# Designing a minibinder against a Leptospira DUF5071 protein

The target is a DUF5071 domain-containing protein from Leptospira, or possibly one domain of it.

Target sequence: MDQNEIFQNLQNLDWSLPDDIQKNAITNLLKCTDEEIELLILPLTKWHWENASIVLENIDPKCLEKYTEKILLWLQDRNWPGSERILRILKKIDKKCIINSLLYSIDVAKRSNDTIWEESLLDFLEEIEPEPRKN

The site combines helices and loops. Target Phe7, Leu10, Leu39 and Leu44 form a hydrophobic patch bordered by polar Gln3 and Gln11, while Trp47, Trp49 and Trp80 offer aromatic surfaces.

The starting binder has 76 residues: LTAERVDALTPRDVREYPAIAIAAVGGDFHPYVAESEEALRDLIRRDYPDGPVVLLLARLVDPEPDRYEASIETLG

In silico complex, binder last:
């Protein structure tokens, strides 16, 4: 996609715009390249995130694997637009792929004293972990 | 700093800045934050003096809620 075209479509994800403009932007962004997927992760402002999460949900989870660490940033606040959809997306990603990024992100949240993000990530880890935790 | 390049645009990282952008250069995308649109353009010109750079630029128009207005421009 041309750089002006992808930026116009990103701009048009804005929730305040007419529905047909939003739907056209979503449809066009499904044609993004693997490198362009990164632009759909927490783009611009919270007014763009619900629609960005809709685009991501319709992308092959294998194409999202290299962005797992960045996608986990969306769990910093479970009240953020699109966060529930992001949880569904993350559950579709290969578990072996996501575990490494998840443990790293938990460590980052802990070291930065981000207790809300740490708790959010630990809750997600519990949902996907097949074995009971002893702690 | 009046302007800086960042790893990602998130509400926690950019809430302090009235100007934000994504700069597109050679198929790569780079987020920026700044105290003003001109500081943002000045930093991007220093980072990419030979241009051209396509920007998706957003400026803060209402601090509560954090409402930005976006535009697209080319530098260089």
């Amino acid at each position: 996609m041309d750089q002006n075209e992808i930026f116009q479509n990103l701009q048009n994800l804005d929730w305040s715009l007419p529905d047909d403009i939003q739907k056209n932007a979503i449809t066009n962004l499904l044609k993004c390249t693997d490198e362009e997927i990164e632009l759909l992760i927490l783009p611009l402002t919270k007014w763009h995130w619900e629609n960005a999460s809709i685009v991501l949900e319709n992308i092959d989870p294998k194409c999202l694997e290299k962005y797992t660490e960045k996608i986990l940033l969306w769990l910093q606040d479970r009240n953020w637009p699109g966060s529930e959809r992001i949880l569904r997306i993350l559950k579709k990603i290969d578990k072996k792929c996501i575990i490494n990024s998840l443990l790293y992100s938990i460590d980052v949240a802990k070291r930065s004293n981000d207790t809300i993000w740490e708790e959010s990530l630990l809750d997600f880890l519990e949902e996907i972990e097949p074995e009971p935790r002893k702690n | 700093l009046t302007a800086e390049r960042v790893d990602a645009l998130t509400p926690r990282d950019v809430r302090e800045y009235p100007a934000i952008a994504i700069a597109a250069v050679g198929g790569d995308f780079h987020p920026y934050v700044a105290e003003s649109e001109e500081a943002l353009r000045d930093l991007i010109r220093r980072d990419y003096p030979d241009g051209p750079v396509v920007l998706l630029l957003a400026r803060l128009v209402d601090p509560e809620p954090d409402r930005y207005e976006a535009s697209i421009e080319t530098l260089g």

Its strands cover target Phe7, and its Arg12 and Arg67 form salt bridges with target Asp114 and Asp14, respectively. All structures and outcomes here are computed, not measured in a laboratory. Each mutant is made from, and compared with, the best binder so far, called the incumbent.

## 1. p.Leu56Glu/p.Ala70Leu

Problem: Is the p.Leu56Glu/p.Ala70Leu version predicted to be a better binder than the starting design?

Solution: No, they are on par, and the start remains the incumbent. Binder Leu56 rests against target Phe7, Leu10 and Leu44; glutamate gives up Leu10 but hydrogen-bonds to target Gln11. Binder Leu70 reaches target Leu44 but loses the backbone hydrogen bond to Gln11, and binder Arg67 loses its bond to target Ser16. Gains and losses may cancel.

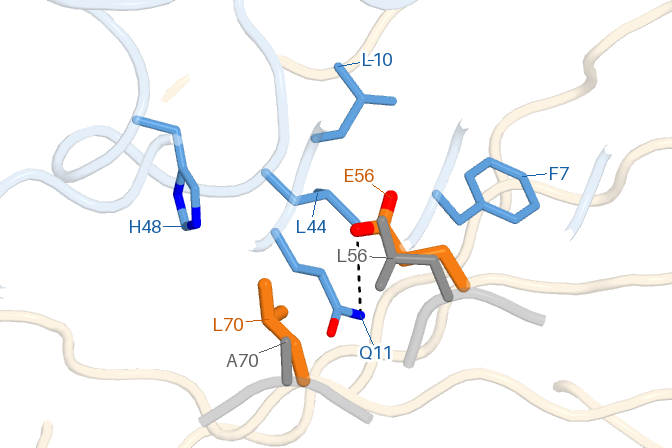
The p.Leu56Glu/p.Ala70Leu substitutions, with old side chains in gray, new ones in orange, and target Phe7, Leu10, Gln11 and Leu44 in blue. Dashes in these pictures mark polar contacts in a single prediction; the text goes by what most predictions agree on, which may be fewer bonds.

## 2. p.Arg41Lys

Problem: True or false: would p.Arg41Lys outperform the incumbent in predicted binding?

Solution: False, the two would tie, so arginine stays. Neither side chain steadily touches the target from this spot in the binder's second helix, and both are positive, which probably explains the tie.

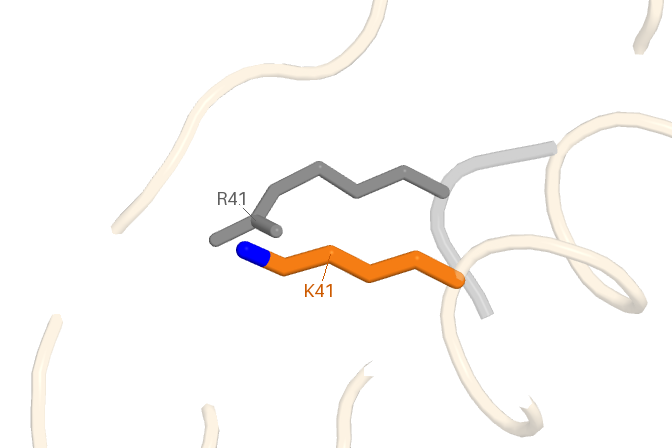
The p.Arg41Lys substitution, with no target residue near enough to draw.

## 3. p.Ile20Val/p.Leu55Ala

Problem: What is the expected binding outcome of p.Ile20Val/p.Leu55Ala?

Solution: Likely impaired relative to the incumbent, so the pair is dropped. Binder Ile20 grazes target Leu44, which the shorter valine no longer steadily reaches, while position 55 only brushes target Phe7 either way. Binder Leu56 loses target Leu10, although binder Pro65 gains a backbone hydrogen bond to target Trp47. Trimming these strand residues may weaken support for the binding face.

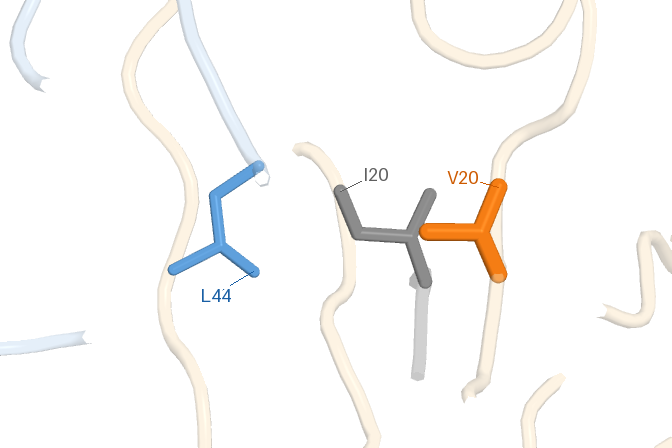
The p.Ile20Val substitution beside target Leu44.

## 4. p.Val25Leu/p.Leu56Phe

Problem: After p.Val25Leu/p.Leu56Phe, is the binder predicted to attach better?

Solution: No, far less well, and the incumbent stands. Binder Val25 skims target Gln3, whereas Leu56 sits on the hydrophobic patch. The mutant cannot be placed reliably, so its contacts are unknown. A rigid ring at 56 may fit poorly, but either substitution could be responsible.

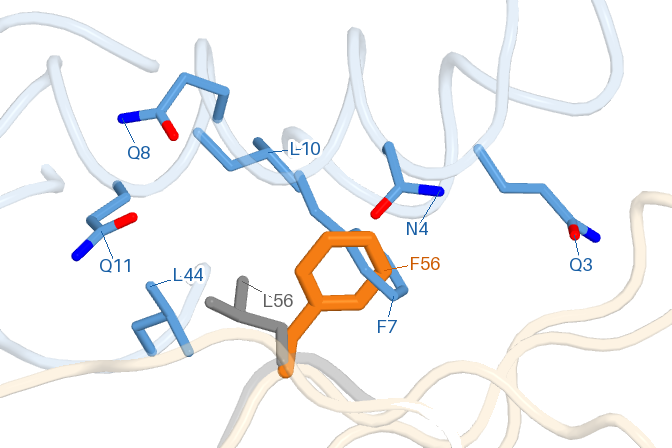
The p.Leu56Phe substitution laid onto the earlier design's pose, near target Phe7, Leu10, Gln11 and Leu44.

## 5. p.Phe29Tyr

Problem: Does p.Phe29Tyr show enhanced predicted affinity over the incumbent?

Solution: Yes, enhanced, and it becomes the incumbent. On the binder's third strand, Phe29 lies against target Phe7, Glu36 and Leu39. Tyrosine keeps Phe7 and Leu39 and trades Glu36 for target Gln3 and Ile6; binder Pro11 also gains target Leu42. A ring with a polar tip plausibly suits this border between greasy and polar surface, though no new hydrogen bond appears.

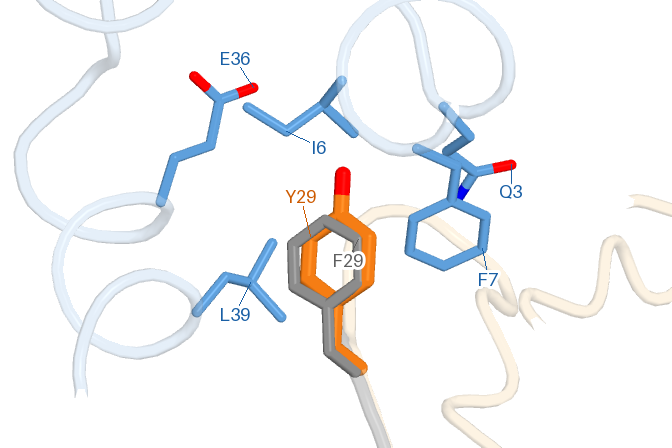
The p.Phe29Tyr substitution among target Gln3, Ile6, Phe7, Glu36 and Leu39.

## 6. p.Pro31Ala

Problem: Is the p.Pro31Ala version expected to be a better binder than the incumbent?

Solution: No, they are on par, and proline stays. Neither residue has a lasting target contact from this third-strand position. Binder Pro11 loses target Leu42, suggesting that this contact matters little.

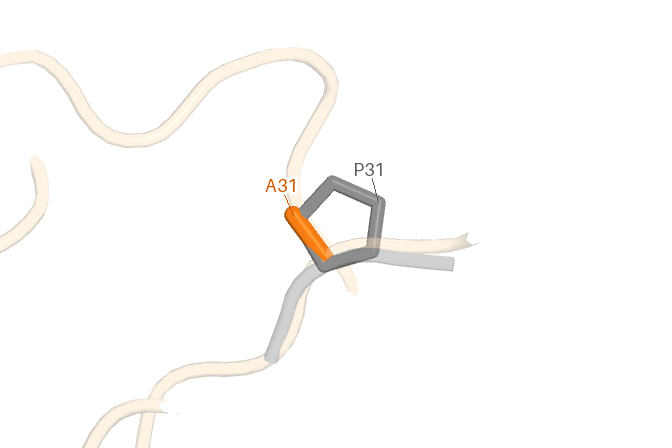
The p.Pro31Ala substitution, with no target residue close enough to show.

## 7. p.Tyr29His/p.Tyr68Gln

Problem: True or false: would p.Tyr29His/p.Tyr68Gln outperform the incumbent in modelled binding?

Solution: False, it would badly underperform, and both tyrosines stay. Binder Tyr29 covers target Gln3, Ile6, Phe7 and Leu39, while Tyr68, on the fifth strand, meets target Thr45. No dependable complex emerges for the mutant. Smaller, more polar side chains may sacrifice packing at either position.

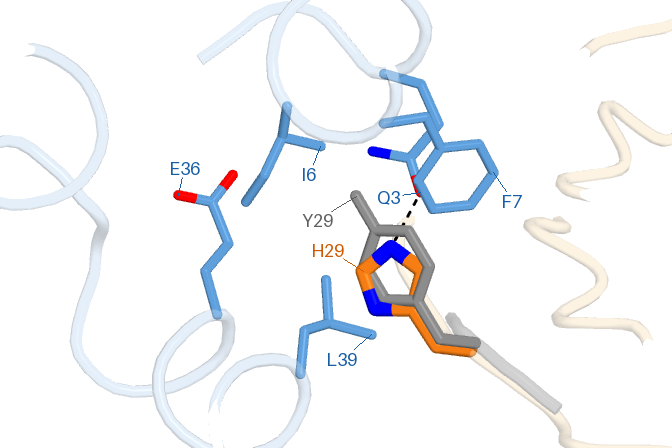
The p.Tyr29His substitution with target Gln3, Ile6, Phe7 and Leu39.

## 8. p.Tyr29Asn/p.Ala70Trp

Problem: What binding outcome is expected for p.Tyr29Asn/p.Ala70Trp?

Solution: Likely much impaired, so neither is kept. Asparagine removes the binder's ring from beside target Phe7 and Leu39, and tryptophan adds bulk where the binder's backbone bonds to target Gln11. Lost packing and crowding are both plausible, but there is no trustworthy pose to distinguish them.

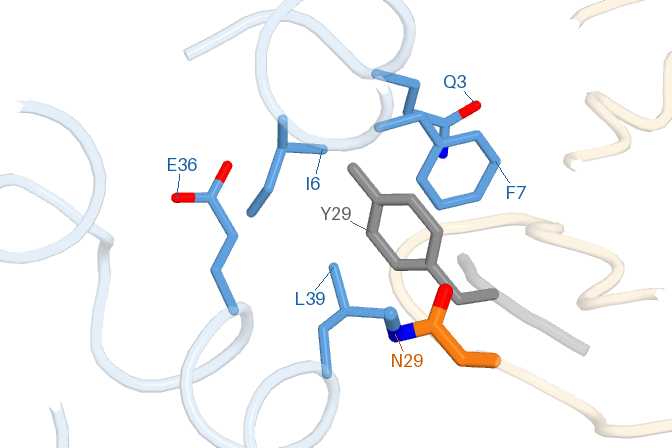
The p.Tyr29Asn substitution with target Gln3, Ile6, Phe7 and Leu39.

## 9. p.Arg15Ala/p.Tyr68Ile

Problem: Could you say whether p.Arg15Ala/p.Tyr68Ile is predicted to make the binder attach better?

Solution: No, it is predicted to attach far less well and is discarded. Alanine removes a positive charge in the binder's first helix near target Lys46, and binder Ile68 keeps target Thr45 while adding His48. Both changes look helpful, yet binder Arg12 loses its salt bridge to target Asp114. That loss may outweigh any relief from repulsion.

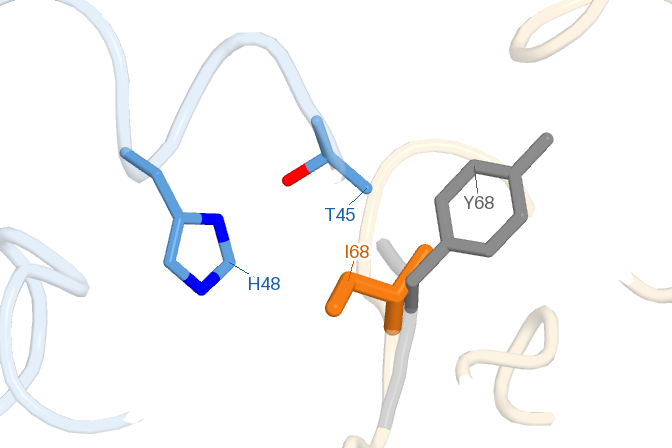
The p.Tyr68Ile substitution beside target Thr45 and His48.

## 10. p.Leu56Glu/p.Ser71Leu

Problem: Does p.Leu56Glu/p.Ser71Leu show enhanced computed affinity?

Solution: No, greatly diminished, and the incumbent holds. Binder Leu56 covers the hydrophobic patch and Ser71 only brushes target Gln11; the mutant has no reliable placement. Burying a charge can be costly, but Glu56 is tolerated in mutant 1, so the accompanying substitution or the changed background probably matters too.

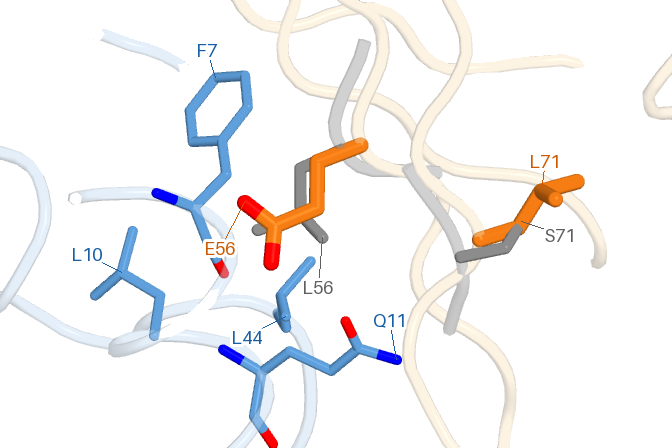
The p.Leu56Glu/p.Ser71Leu substitutions laid onto the earlier design's pose, with target Phe7, Leu10, Gln11 and Leu44.

## 11. p.Asp13Asn/p.Val54Leu

Problem: Is the p.Asp13Asn/p.Val54Leu version predicted to be a better binder than the incumbent?

Solution: Yes, it is the better predicted binder, and both substitutions carry forward. On the binder's fourth strand, Val54 meets only target Phe7, whereas the longer leucine also reaches Gln3 and Asn4. Position 13, in the binder's first helix, loses a charge but has no steady target contact either way. Wider packing is a plausible cause, though neither substitution is tested alone.

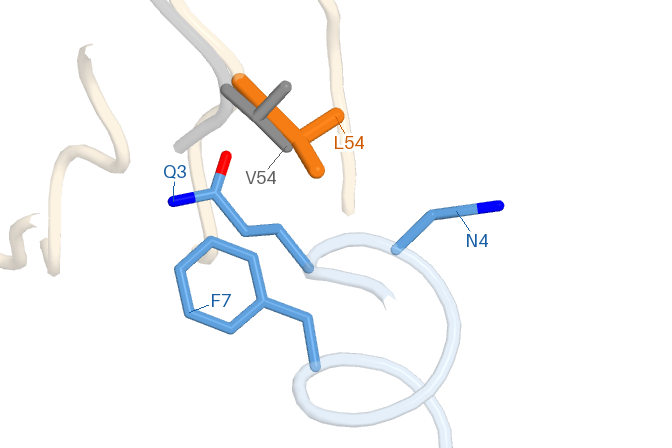
The p.Val54Leu substitution beside target Gln3, Asn4 and Phe7.

## 12. p.Leu54Ala/p.Ile72Ala

Problem: True or false: would p.Leu54Ala/p.Ile72Ala outperform the incumbent in predicted binding?

Solution: False, it would fall far short and is dropped. Binder Ala54 keeps target Gln3 but loses Asn4 and Phe7. Binder Ile72 presses against target Phe7 and Gln8, whereas alanine scarcely reaches Phe7. Binder Ile22 and Ala24 also lose that ring, suggesting that methyl groups are too small to maintain the cluster around it.

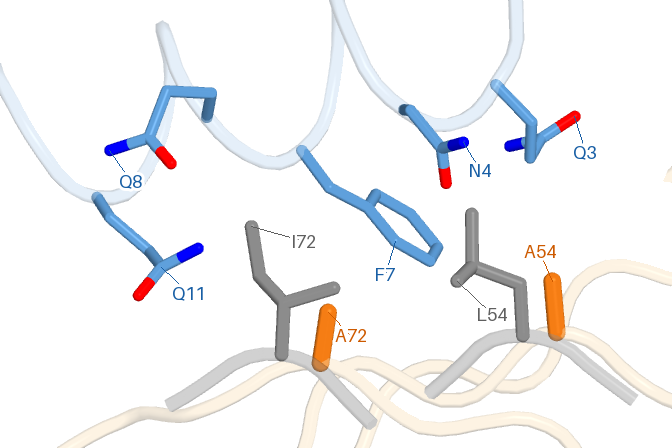
The p.Leu54Ala/p.Ile72Ala substitutions with target Gln3, Asn4, Phe7 and Gln8.

## 13. p.Leu54Lys/p.Leu56Tyr

Problem: How is p.Leu54Lys/p.Leu56Tyr expected to affect binding?

Solution: It is likely much impaired, so both leucines stay. Binder Lys54 keeps target Phe7 and hydrogen-bonds to Asn4. Binder Tyr56 keeps leucine's contacts and bonds to the backbone of target Leu10 and Gln11. However, binder Ile22 loses target Phe7 and Leu39, and binder Ala24 loses target Gln3. The new polar bonds apparently cannot repay the disturbed packing.

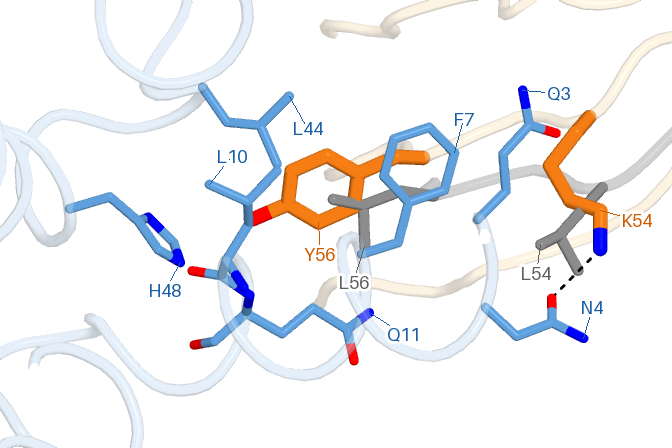
The p.Leu54Lys/p.Leu56Tyr substitutions with target Asn4, Phe7, Leu10, Gln11 and Leu44.

## 14. p.Ile20Leu

Problem: After p.Ile20Leu, is the binder expected to attach better?

Solution: No, about as before, and isoleucine stays. On the binder's second strand, Ile20 now rests on target Leu44, while leucine lightly touches Leu44 and Thr45. Preserving size and hydrophobic character may be enough here.

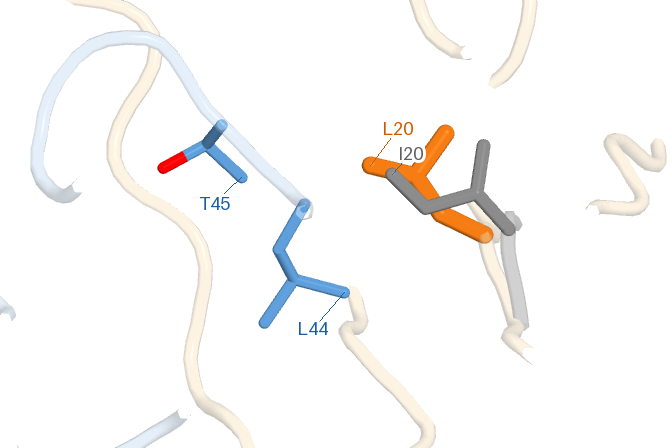
The p.Ile20Leu substitution beside target Leu44 and Thr45.

## 15. p.Pro65Asp/p.Ala70Thr

Problem: Does p.Pro65Asp/p.Ala70Thr show enhanced modelled affinity over the incumbent?

Solution: Yes, enhanced, and both substitutions are kept. In a binder loop, Pro65 leans on target Trp47; aspartate exchanges that packing for a backbone hydrogen bond. On the fifth strand, binder Thr70 retains alanine's packing and backbone bond with target Gln11 and adds a side-chain hydrogen bond. A small hydroxyl-bearing residue seems well matched to that amide, but either substitution could supply the gain.

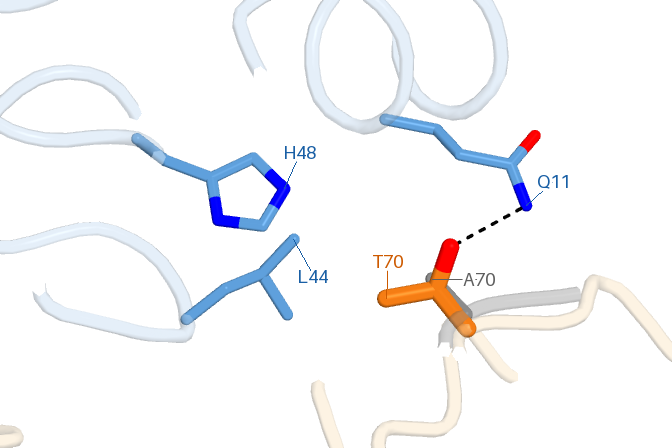
The p.Ala70Thr substitution with target Gln11, Leu44 and His48.

## 16. p.Ile72His

Problem: Is the p.Ile72His version predicted to be a better binder than the incumbent?

Solution: No, a far poorer one, so isoleucine stays. Histidine still meets target Phe7 and Gln8 from the binder's fifth strand and even hydrogen-bonds to Gln11. The contacts alone do not explain the drop. Perhaps a polar ring is costlier than isoleucine to bury against Phe7.

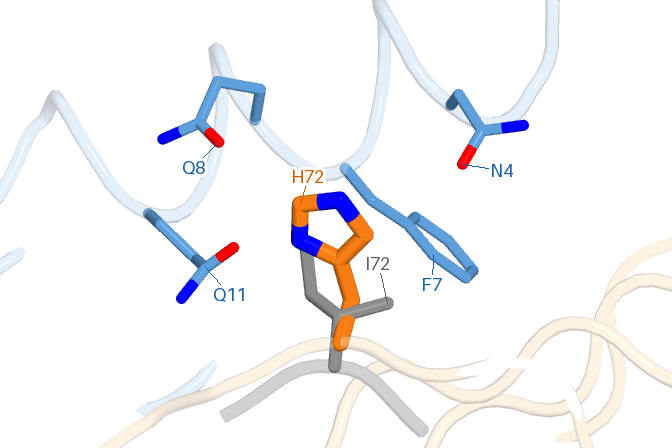
The p.Ile72His substitution with target Asn4, Phe7, Gln8 and Gln11.

## 17. p.Val25Ile/p.Ala58Glu

Problem: True or false: would p.Val25Ile/p.Ala58Glu outperform the incumbent in computed binding?

Solution: False, it would underperform by a wide margin and is dropped. Binder position 25 skims target Gln3 either way. On the fourth strand, binder Ala58 grazes target Thr45, whereas glutamate lies against Leu44. A charge on hydrophobic surface is a likely liability, although its effect is not isolated.

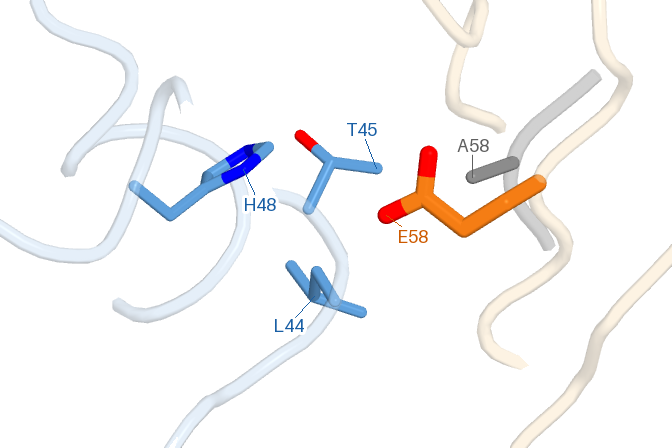
The p.Ala58Glu substitution with target Leu44, Thr45 and His48.

## What this target wants from a binder

The best design is mutant 15, which carries p.Asp13Asn/p.Phe29Tyr/p.Val54Leu/p.Pro65Asp/p.Ala70Thr. Its interface is confidently modelled, and its predicted binding is far better than that of the start.

Final sequence: LTAERVDALTPRNVREYPAIAIAAVGGDYHPYVAESEEALRDLIRRDYPDGPVLLLLARLVDPEDDRYETSIETLG

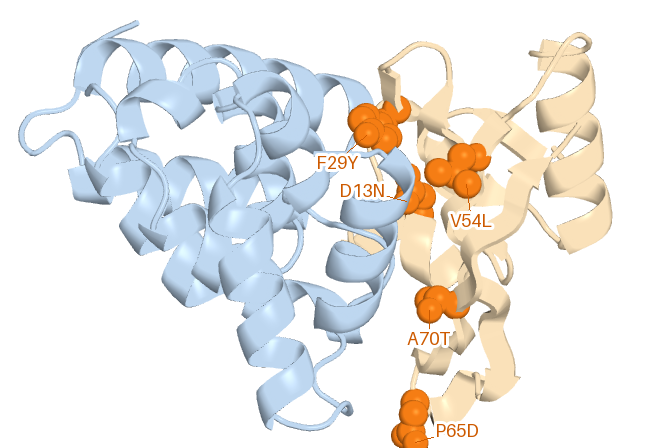
The final complex, with the target pale blue, the binder pale orange, and side chains that differ from the start as orange spheres.

The predictions favor a largely hydrophobic strand face around target Phe7. In the binder, that means aliphatic Ile22, Leu54, Leu56 and Ile72, small Ala24, and tyrosine at 29, the only substitution shown to help on its own.

Around this core, they favor designs in which binder Thr70 hydrogen-bonds to target Gln11 and binder Asp65 makes a backbone bond with target Trp47. Binder Arg12, Asp66 and Arg67 pair with the opposite charges of target Asp114, Lys46 and Asp14, and binder Pro11 rests on target Trp49 and Trp80, though these binder positions are never varied.

The predictions argue against histidine at binder position 72. Less certainly, because the substitutions come in pairs, they disfavor alanine at 54 and 72, lysine at 54, aromatic rings at 56, smaller polar residues at 29, replacing Tyr68, and glutamate at 58. Added hydrogen bonds appear worthwhile only when the hydrophobic packing around target Phe7 is preserved.